Nanobody variants against Protein yippee-like

Target, Protein yippee-like from Sauria: MPSCEPVPPAACLPTKTFRSYLPRCHRTYSCVHCRAHLAKHDELISKSFQGSHGRAYLFNSVVNVGCGPAEQRLLLTGLHSVADIFCESCKTTLGWKYEQAFETSQKYKEGKYIIEMSHMVKDNGWD

Starting nanobody (VHH), numbered sequentially along the chain: QLQLVESGGGLVQAGGSMRLSCAASGSGDDLEMGWHRQAPGKQRELVAAILYRFILFDDSVKGRFTISRDNTKNTVYLQMNSLKVEDTAVYYCARLDPGVRDWTIYWGQGTQVTVSS

Co-folded model of the target and the binder:
Amino acid sequence: MPSCEPVPPAACLPTKTFRSYLPRCHRTYSCVHCRAHLAKHDELISKSFQGSHGRAYLFNSVVNVGCGPAEQRLLLTGLHSVADIFCESCKTTLGWKYEQAFETSQKYKEGKYIIEMSHMVKDNGWD
Amino acid sequence: QLQLVESGGGLVQAGGSMRLSCAASGSGDDLEMGWHRQAPGKQRELVAAILYRFILFDDSVKGRFTISRDNTKNTVYLQMNSLKVEDTAVYYCARLDPGVRDWTIYWGQGTQVTVSS
């Protein structure tokens, strides 16, 4: 029976290092550089992406992530508007966000986030 | 070497059902695969895809088609119910692999589905 995140002792409360924390009873990914929580594994949509630094995952939602300006790009599957994303805590580059997809078959990407595997580590809930 | 082996297809009356199968070589858990179709004179379009934790359907087939995966056989199935004449097309199995900010798509040979009125 899994347990959720334990309450830390009052005298050992962690210094707040990032804005949001994910439940510890879920499988999660964290920033490789600063360990800020980024995403739950249950929000992983697709493993079939790649960025400049290797394999990348598409997530339905993320936390502790900032976005740069959106730019239009023509991809193999049509025109998209994408924004680079970064860890809000340590500013390391993470991947990109799909702001808009102009082909109907690609609309499922809109509002979704790509994080490159090289920028994250598995954190809680993994065996 | 990736290989896709499609089976199923053929002639069916409108309102009928048909099941397509696609077996992929090269084992791997969490294969992301799908089905596209191409009607005469039209471009190839997505029908359904089964991703890691998400299933996609084109709006024209929602509620009529289902997609499933048998991980022990590396096989994806497309169950097509309540078929319509406009579903007539060559159906292509596709394996979805990482591409630069997109998918790389590997195609099967295609199988004809013909729906008669």

All structures and binding outcomes here are computational predictions, and none has been measured.

1. Binder D102, in CDR3, forms a salt bridge with target K109 and hydrogen bonds to T77 and the backbone of L76 and T77. What does D102N do to the starting design, the first template? Result: Predicted affinity falls, and the template stays. The variant cannot be placed reliably on the target. Asparagine keeps the size of aspartate but loses its charge, which suggests that the charge matters.

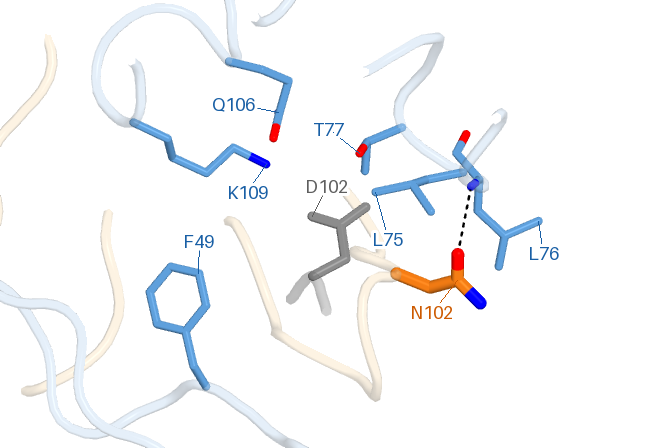
D102N near target L76, T77 and K109, with the old side chain gray, the new one orange and target residues blue. Only one of the repeated predictions is pictured each time, with dashes for its possible hydrogen bonds; the description keeps to bonds found in a majority of the models.

2. In CDR2, binder Y52 lies against target H41, L44 and K47, hydrogen bonds to H41 and pairs its backbone with that of I45. How does Y52I fare? Result: It ranks worse and yields no dependable model of the complex. Isoleucine has neither the broad ring nor the hydroxyl, and either could be important here.

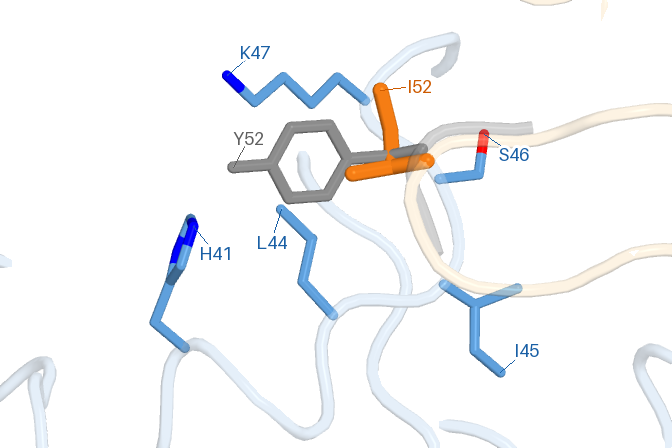
Y52I beside target H41, L44, I45 and K47.

3. Binder L96, in CDR3, hydrogen bonds to target S48 through its backbone. What follows from L96Q? Result: The mutation is predicted to weaken binding, and the binder's placement becomes uncertain. Glutamine could make the same backbone bond, so that contact does not explain the loss.

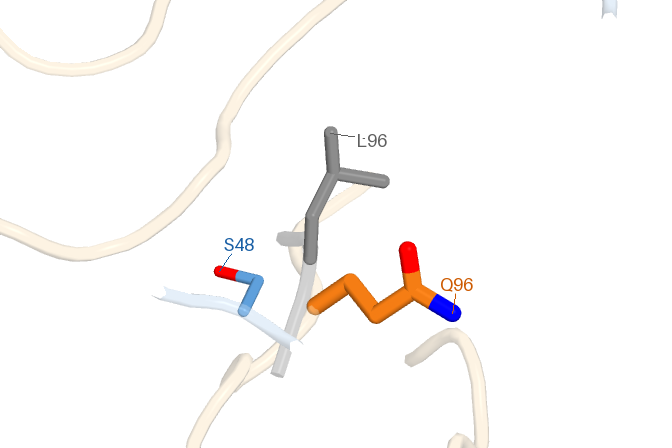
L96Q shown with target S48.

4. Binder V100, in CDR3, only grazes target Q50. How does V100K compare with the template? Result: Predicted affinity is lower, with no trustworthy bound arrangement. There is little direct contact to lose, so the cause is unclear, though a long, positive side chain may suit this loop poorly.

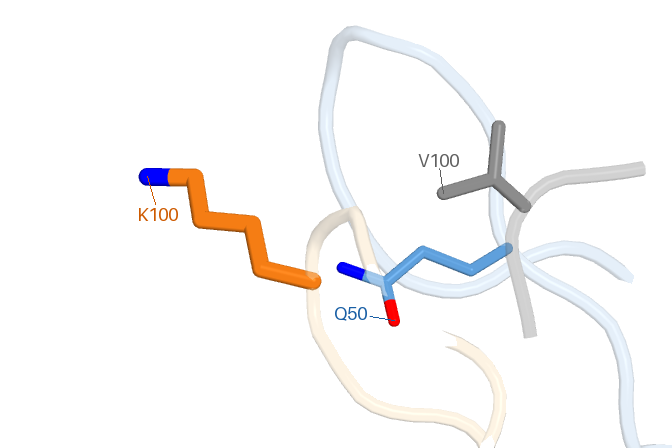
V100K shown with target Q50.

5. The backbone of binder G99, in CDR3, hydrogen bonds to the backbone of target Q50. What is the effect of G99R? Result: The variant ranks worse, and its binding geometry is unresolved. The loop may need glycine's flexibility, or it may lack room for a large, charged residue.

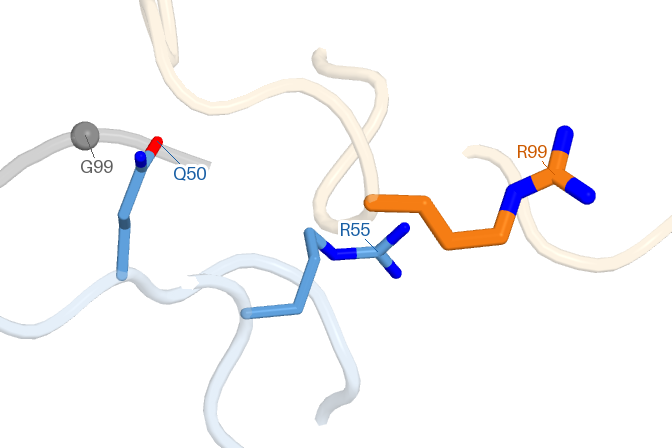
G99R near target Q50 and R55.

6. Binder R101, in CDR3, rests on target L75 and W96, bonds through its backbone to Q50 and Y98, and sits near the like charge of target R73. What happens with R101G? Result: Predicted affinity rises sharply, and this variant becomes the template. Glycine only brushes target F49, T77, Q106 and K109. Elsewhere, binder F54 gains contact with target Y108, while binder D102 loses its bond to the backbone of target T77. Removing arginine probably relieves charge repulsion and lets the loop settle differently.

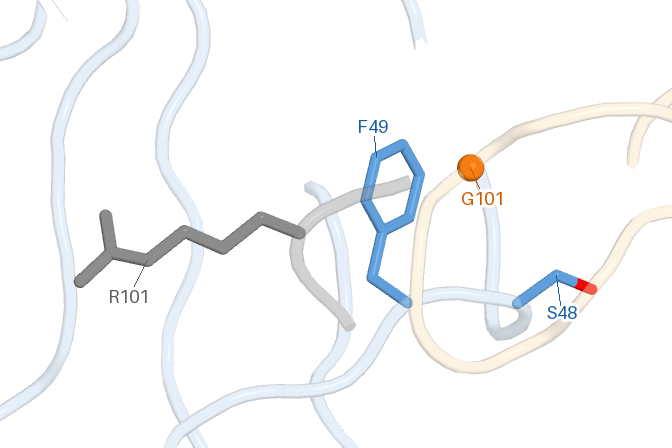
R101G with target S48 and F49.

7. Binder L56, in CDR2, leans on the ring of target Y108. Where does L56S rank? Result: It ranks far worse than the template, and no reliable complex emerges. Small, polar serine probably cannot replace the nonpolar cover that leucine gives this ring.

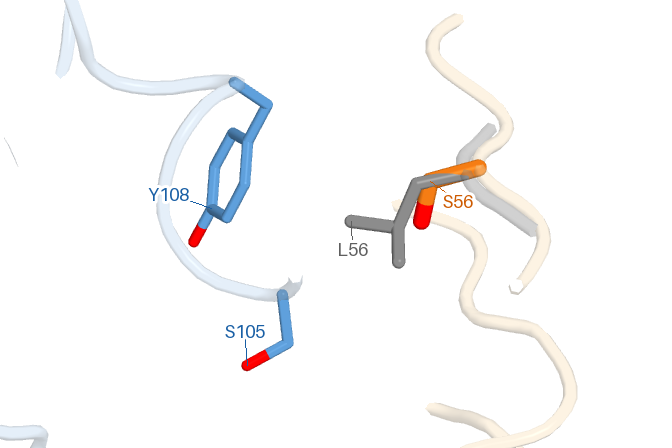
L56S near target S105 and Y108.

8. Binder G101 has only faint contact with target F49, T77, Q106 and K109. What does G101Y do? Result: It is predicted to weaken binding, so glycine stays. Tyrosine recovers arginine's contact with target W96 and its backbone bonds to Q50 and Y98, while binder F54 leaves target Y108. Since an uncharged large residue also trails glycine, repulsion is unlikely to be the whole story. Bulk here may hold the loop in a less favorable arrangement.

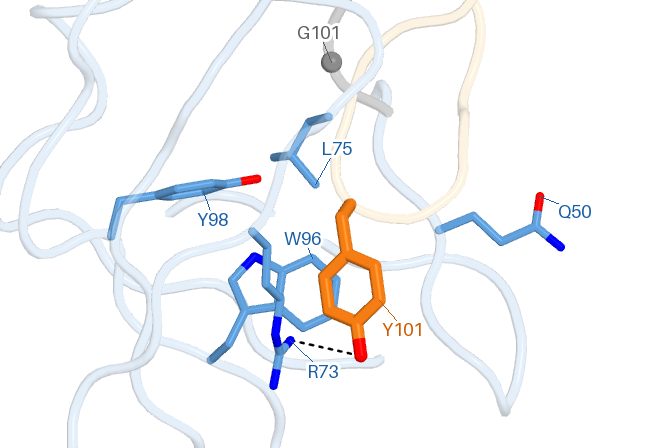
G101Y among target Q50, R73, L75, W96 and Y98.

9. Binder R53, in CDR2, forms a salt bridge with target D42 and hydrogen bonds to the backbone of H41, L44 and I45, although the positive target R27 is close. How does R53F fare? Result: Predicted affinity falls. Phenylalanine still meets target H41 and D42 but makes none of those polar bonds. Binder F54 shifts toward target E43, L44 and N60, and both it and binder L51 lose target Y108. Arginine's bonds appear to outweigh any repulsion it meets.

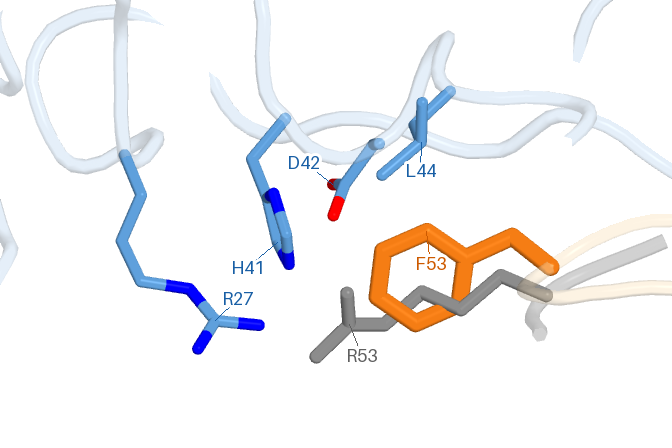
R53F beside target R27, H41, D42 and L44.

10. With R101G in the template, binder Y52 still hydrogen bonds to target H41 and nestles against H41, L44 and K47. What does Y52I do in this setting? Result: Predicted affinity is much lower. Isoleucine touches target L44 through K47 and keeps the backbone bond to I45, but no longer reaches H41. Binder R53 also loses its backbone bond to target I45, and binder L51 loses target S46 and Y108. Tyrosine likely helps seat this whole stretch of CDR2.

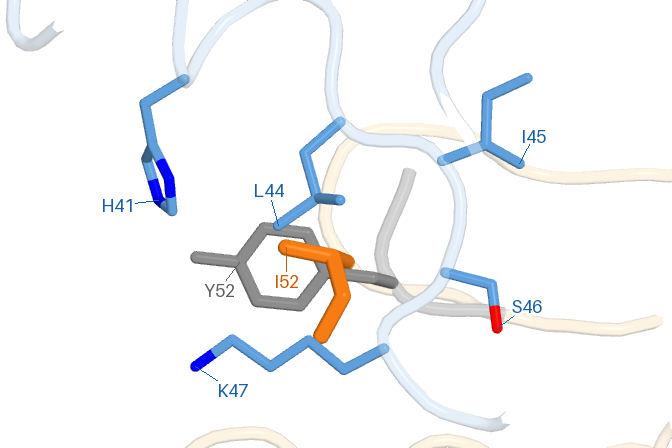
Y52I with target H41 and L44 through K47.

11. Binder E32, in CDR1, hydrogen bonds to target S46, S48 and the backbone of K47. What comes of E32Y? Result: The variant ranks far worse and has no dependable placement. A carboxylate can accept hydrogen bonds from neighboring hydroxyl and backbone groups at once, a role that bulky tyrosine probably cannot fill.

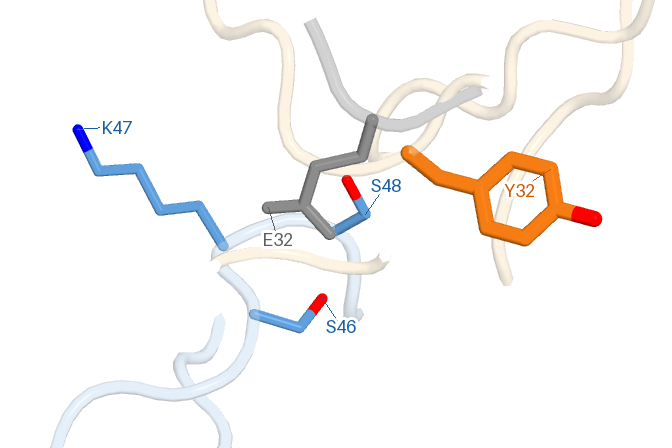
E32Y near target S46, K47 and S48.

12. Binder W103, in CDR3, touches target S48, F49 and Y108 in the starting design but has no consistent contact in the current template. How does W103Y compare? Result: It is predicted to strengthen binding and is carried forward. Tyrosine fits against target F49, T77 and K109 and hydrogen bonds to Q106 and Y108. Binder D102 also gains contact with target L75 and bonds to the backbone of Q50 and T77. The smaller ring with its polar tip seems to suit this partly polar patch and to help position its neighbor.

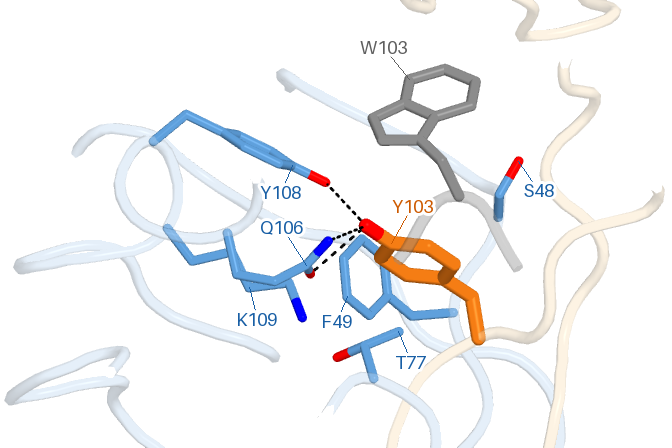
W103Y among target F49, T77, Q106, Y108 and K109.

13. Binder D97, in CDR3, makes only glancing contact with target S48. What is the effect of D97H? Result: Predicted affinity rises, and the mutation joins the template. Histidine touches target S48 just as lightly, though binder L96 now settles against that serine. Direct contacts do not explain the gain, which may come from a change in loop shape or charge.

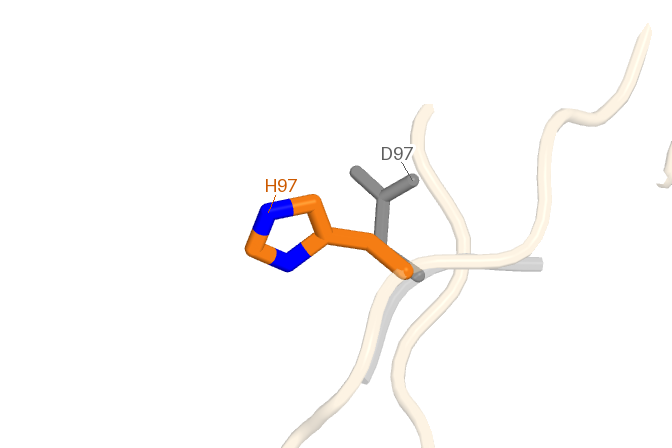
D97H, with no target residue close enough to be drawn.

14. Binder P98, in CDR3, sits against target S48, Q50 and R55. Where does P98W rank? Result: It ranks far worse. Tryptophan meets target F49 and makes a backbone bond to S48, but gives up Q50 and R55. Binder V100 loses target Q50, and binder D102 loses its bond to target Y98. Replacing the compact, rigid proline probably reshapes the loop.

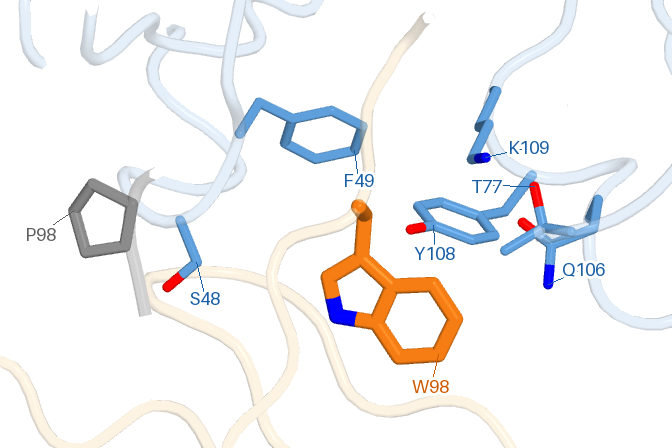
P98W with target S48, F49, T77 and Y108.

15. Binder D102 now lies along target L75, L76 and T77, hydrogen bonds to Q50, T77 and Y98, and keeps its salt bridge with K109. What happens with D102L? Result: Predicted affinity falls steeply. Leucine merely skims target S105, Q106 and Y108, and binder L46, L96 and V100 lose their contacts too. Together with D102N, this suggests that the carboxylate anchors CDR3.

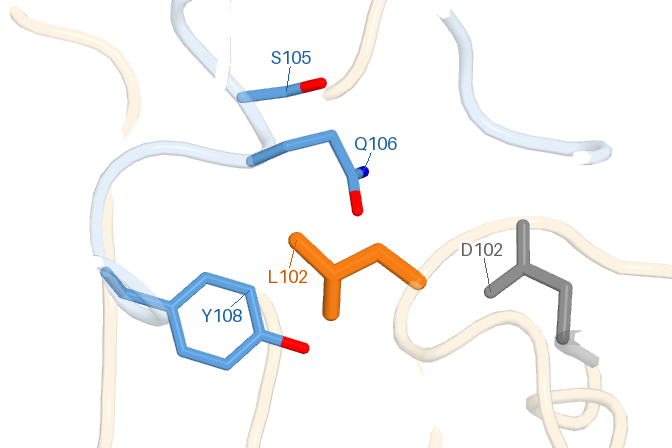
D102L near target S105, Q106 and Y108.

16. In the template carrying R101G+W103Y+D97H, binder E32 retains its hydrogen bonds to target S46, S48 and the K47 backbone. How does E32Y fare here? Result: It is again predicted to weaken binding greatly, leaving the complex poorly defined. The changes in CDR3 apparently cannot make up for replacing this glutamate.

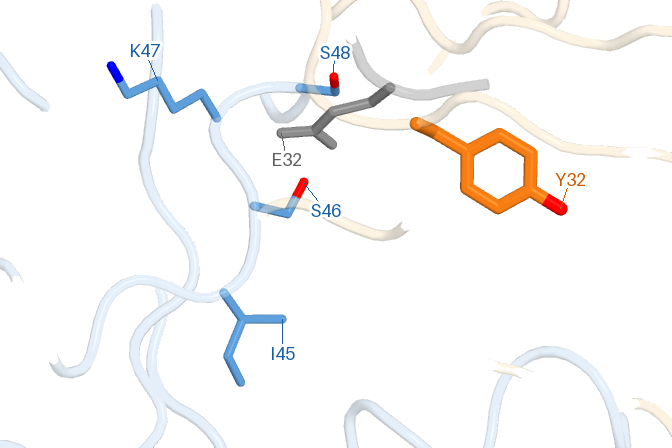
E32Y beside target I45 through S48.

17. Binder V100 now rests against target Q50. What does V100P do? Result: Predicted affinity is about the same, and the template keeps valine. Proline only grazes target Q50 and L76, so valine's contact probably contributes little. Compact nonpolar residues seem acceptable here, whereas lysine ranks worse in the starting design.

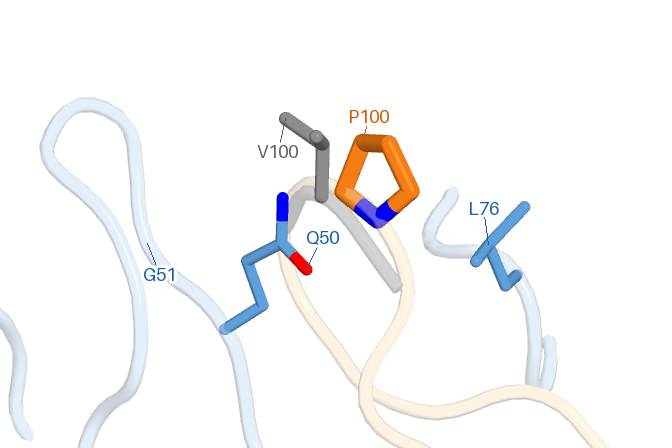
V100P near target Q50, G51 and L76.

18. The ring of binder P98 remains in the template, where the residue contacts target S48, Q50 and R55. What follows from P98G? Result: Predicted affinity is lower. Glycine makes a backbone bond to target S48 but loses proline's close fit. With both a larger and a smaller residue ranking worse, proline's shape and backbone restraint are the likely advantages.

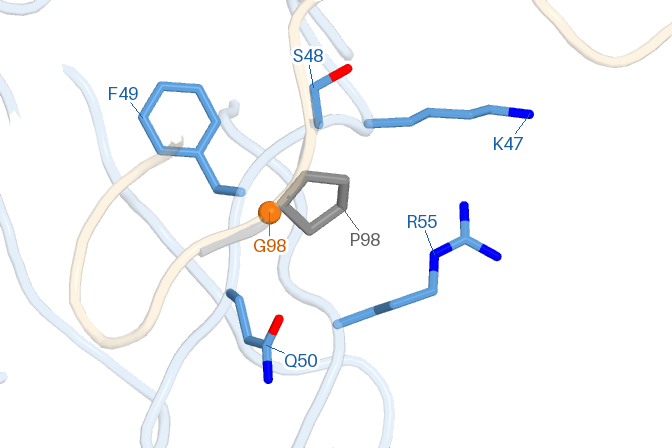
P98G among target S48, F49, Q50 and R55.

The best design overall carries D97H+R101G+W103Y and ranks far better than the start, with a confidently predicted interface.

Its sequence: QLQLVESGGGLVQAGGSMRLSCAASGSGDDLEMGWHRQAPGKQRELVAAILYRFILFDDSVKGRFTISRDNTKNTVYLQMNSLKVEDTAVYYCARLHPGVGDYTIYWGQGTQVTVSS

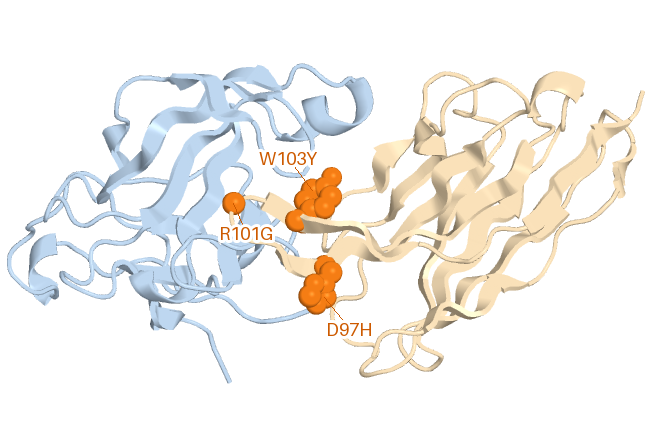
The whole final complex, with the target pale blue, the binder pale orange and the side chains changed by D97H+R101G+W103Y as orange spheres.

Against this target, the predictions favor acidic anchors at binder positions 32 and 102. E32 bonds to target S46 through S48, while D102 pairs with target K109 and bonds to T77 and Y98. In CDR2, they favor tyrosine at 52 against target H41, arginine at 53 opposite target D42, and nonpolar leucine at 56 on target Y108.

In CDR3, loop shape appears to count as much as direct contact. The preferred binder residues are leucine at 96, histidine at 97, proline at 98, glycine at 99 and 101, and valine or proline at 100. At 103, tyrosine is favored over tryptophan, reaching target F49, T77, Q106 and K109.

For higher predicted affinity, avoid replacing the acidic anchors with neutral residues, stripping CDR2 of its polar bonds or its leucine cover, placing long positive side chains at 99 through 101, and adding large rings at 98 or 101.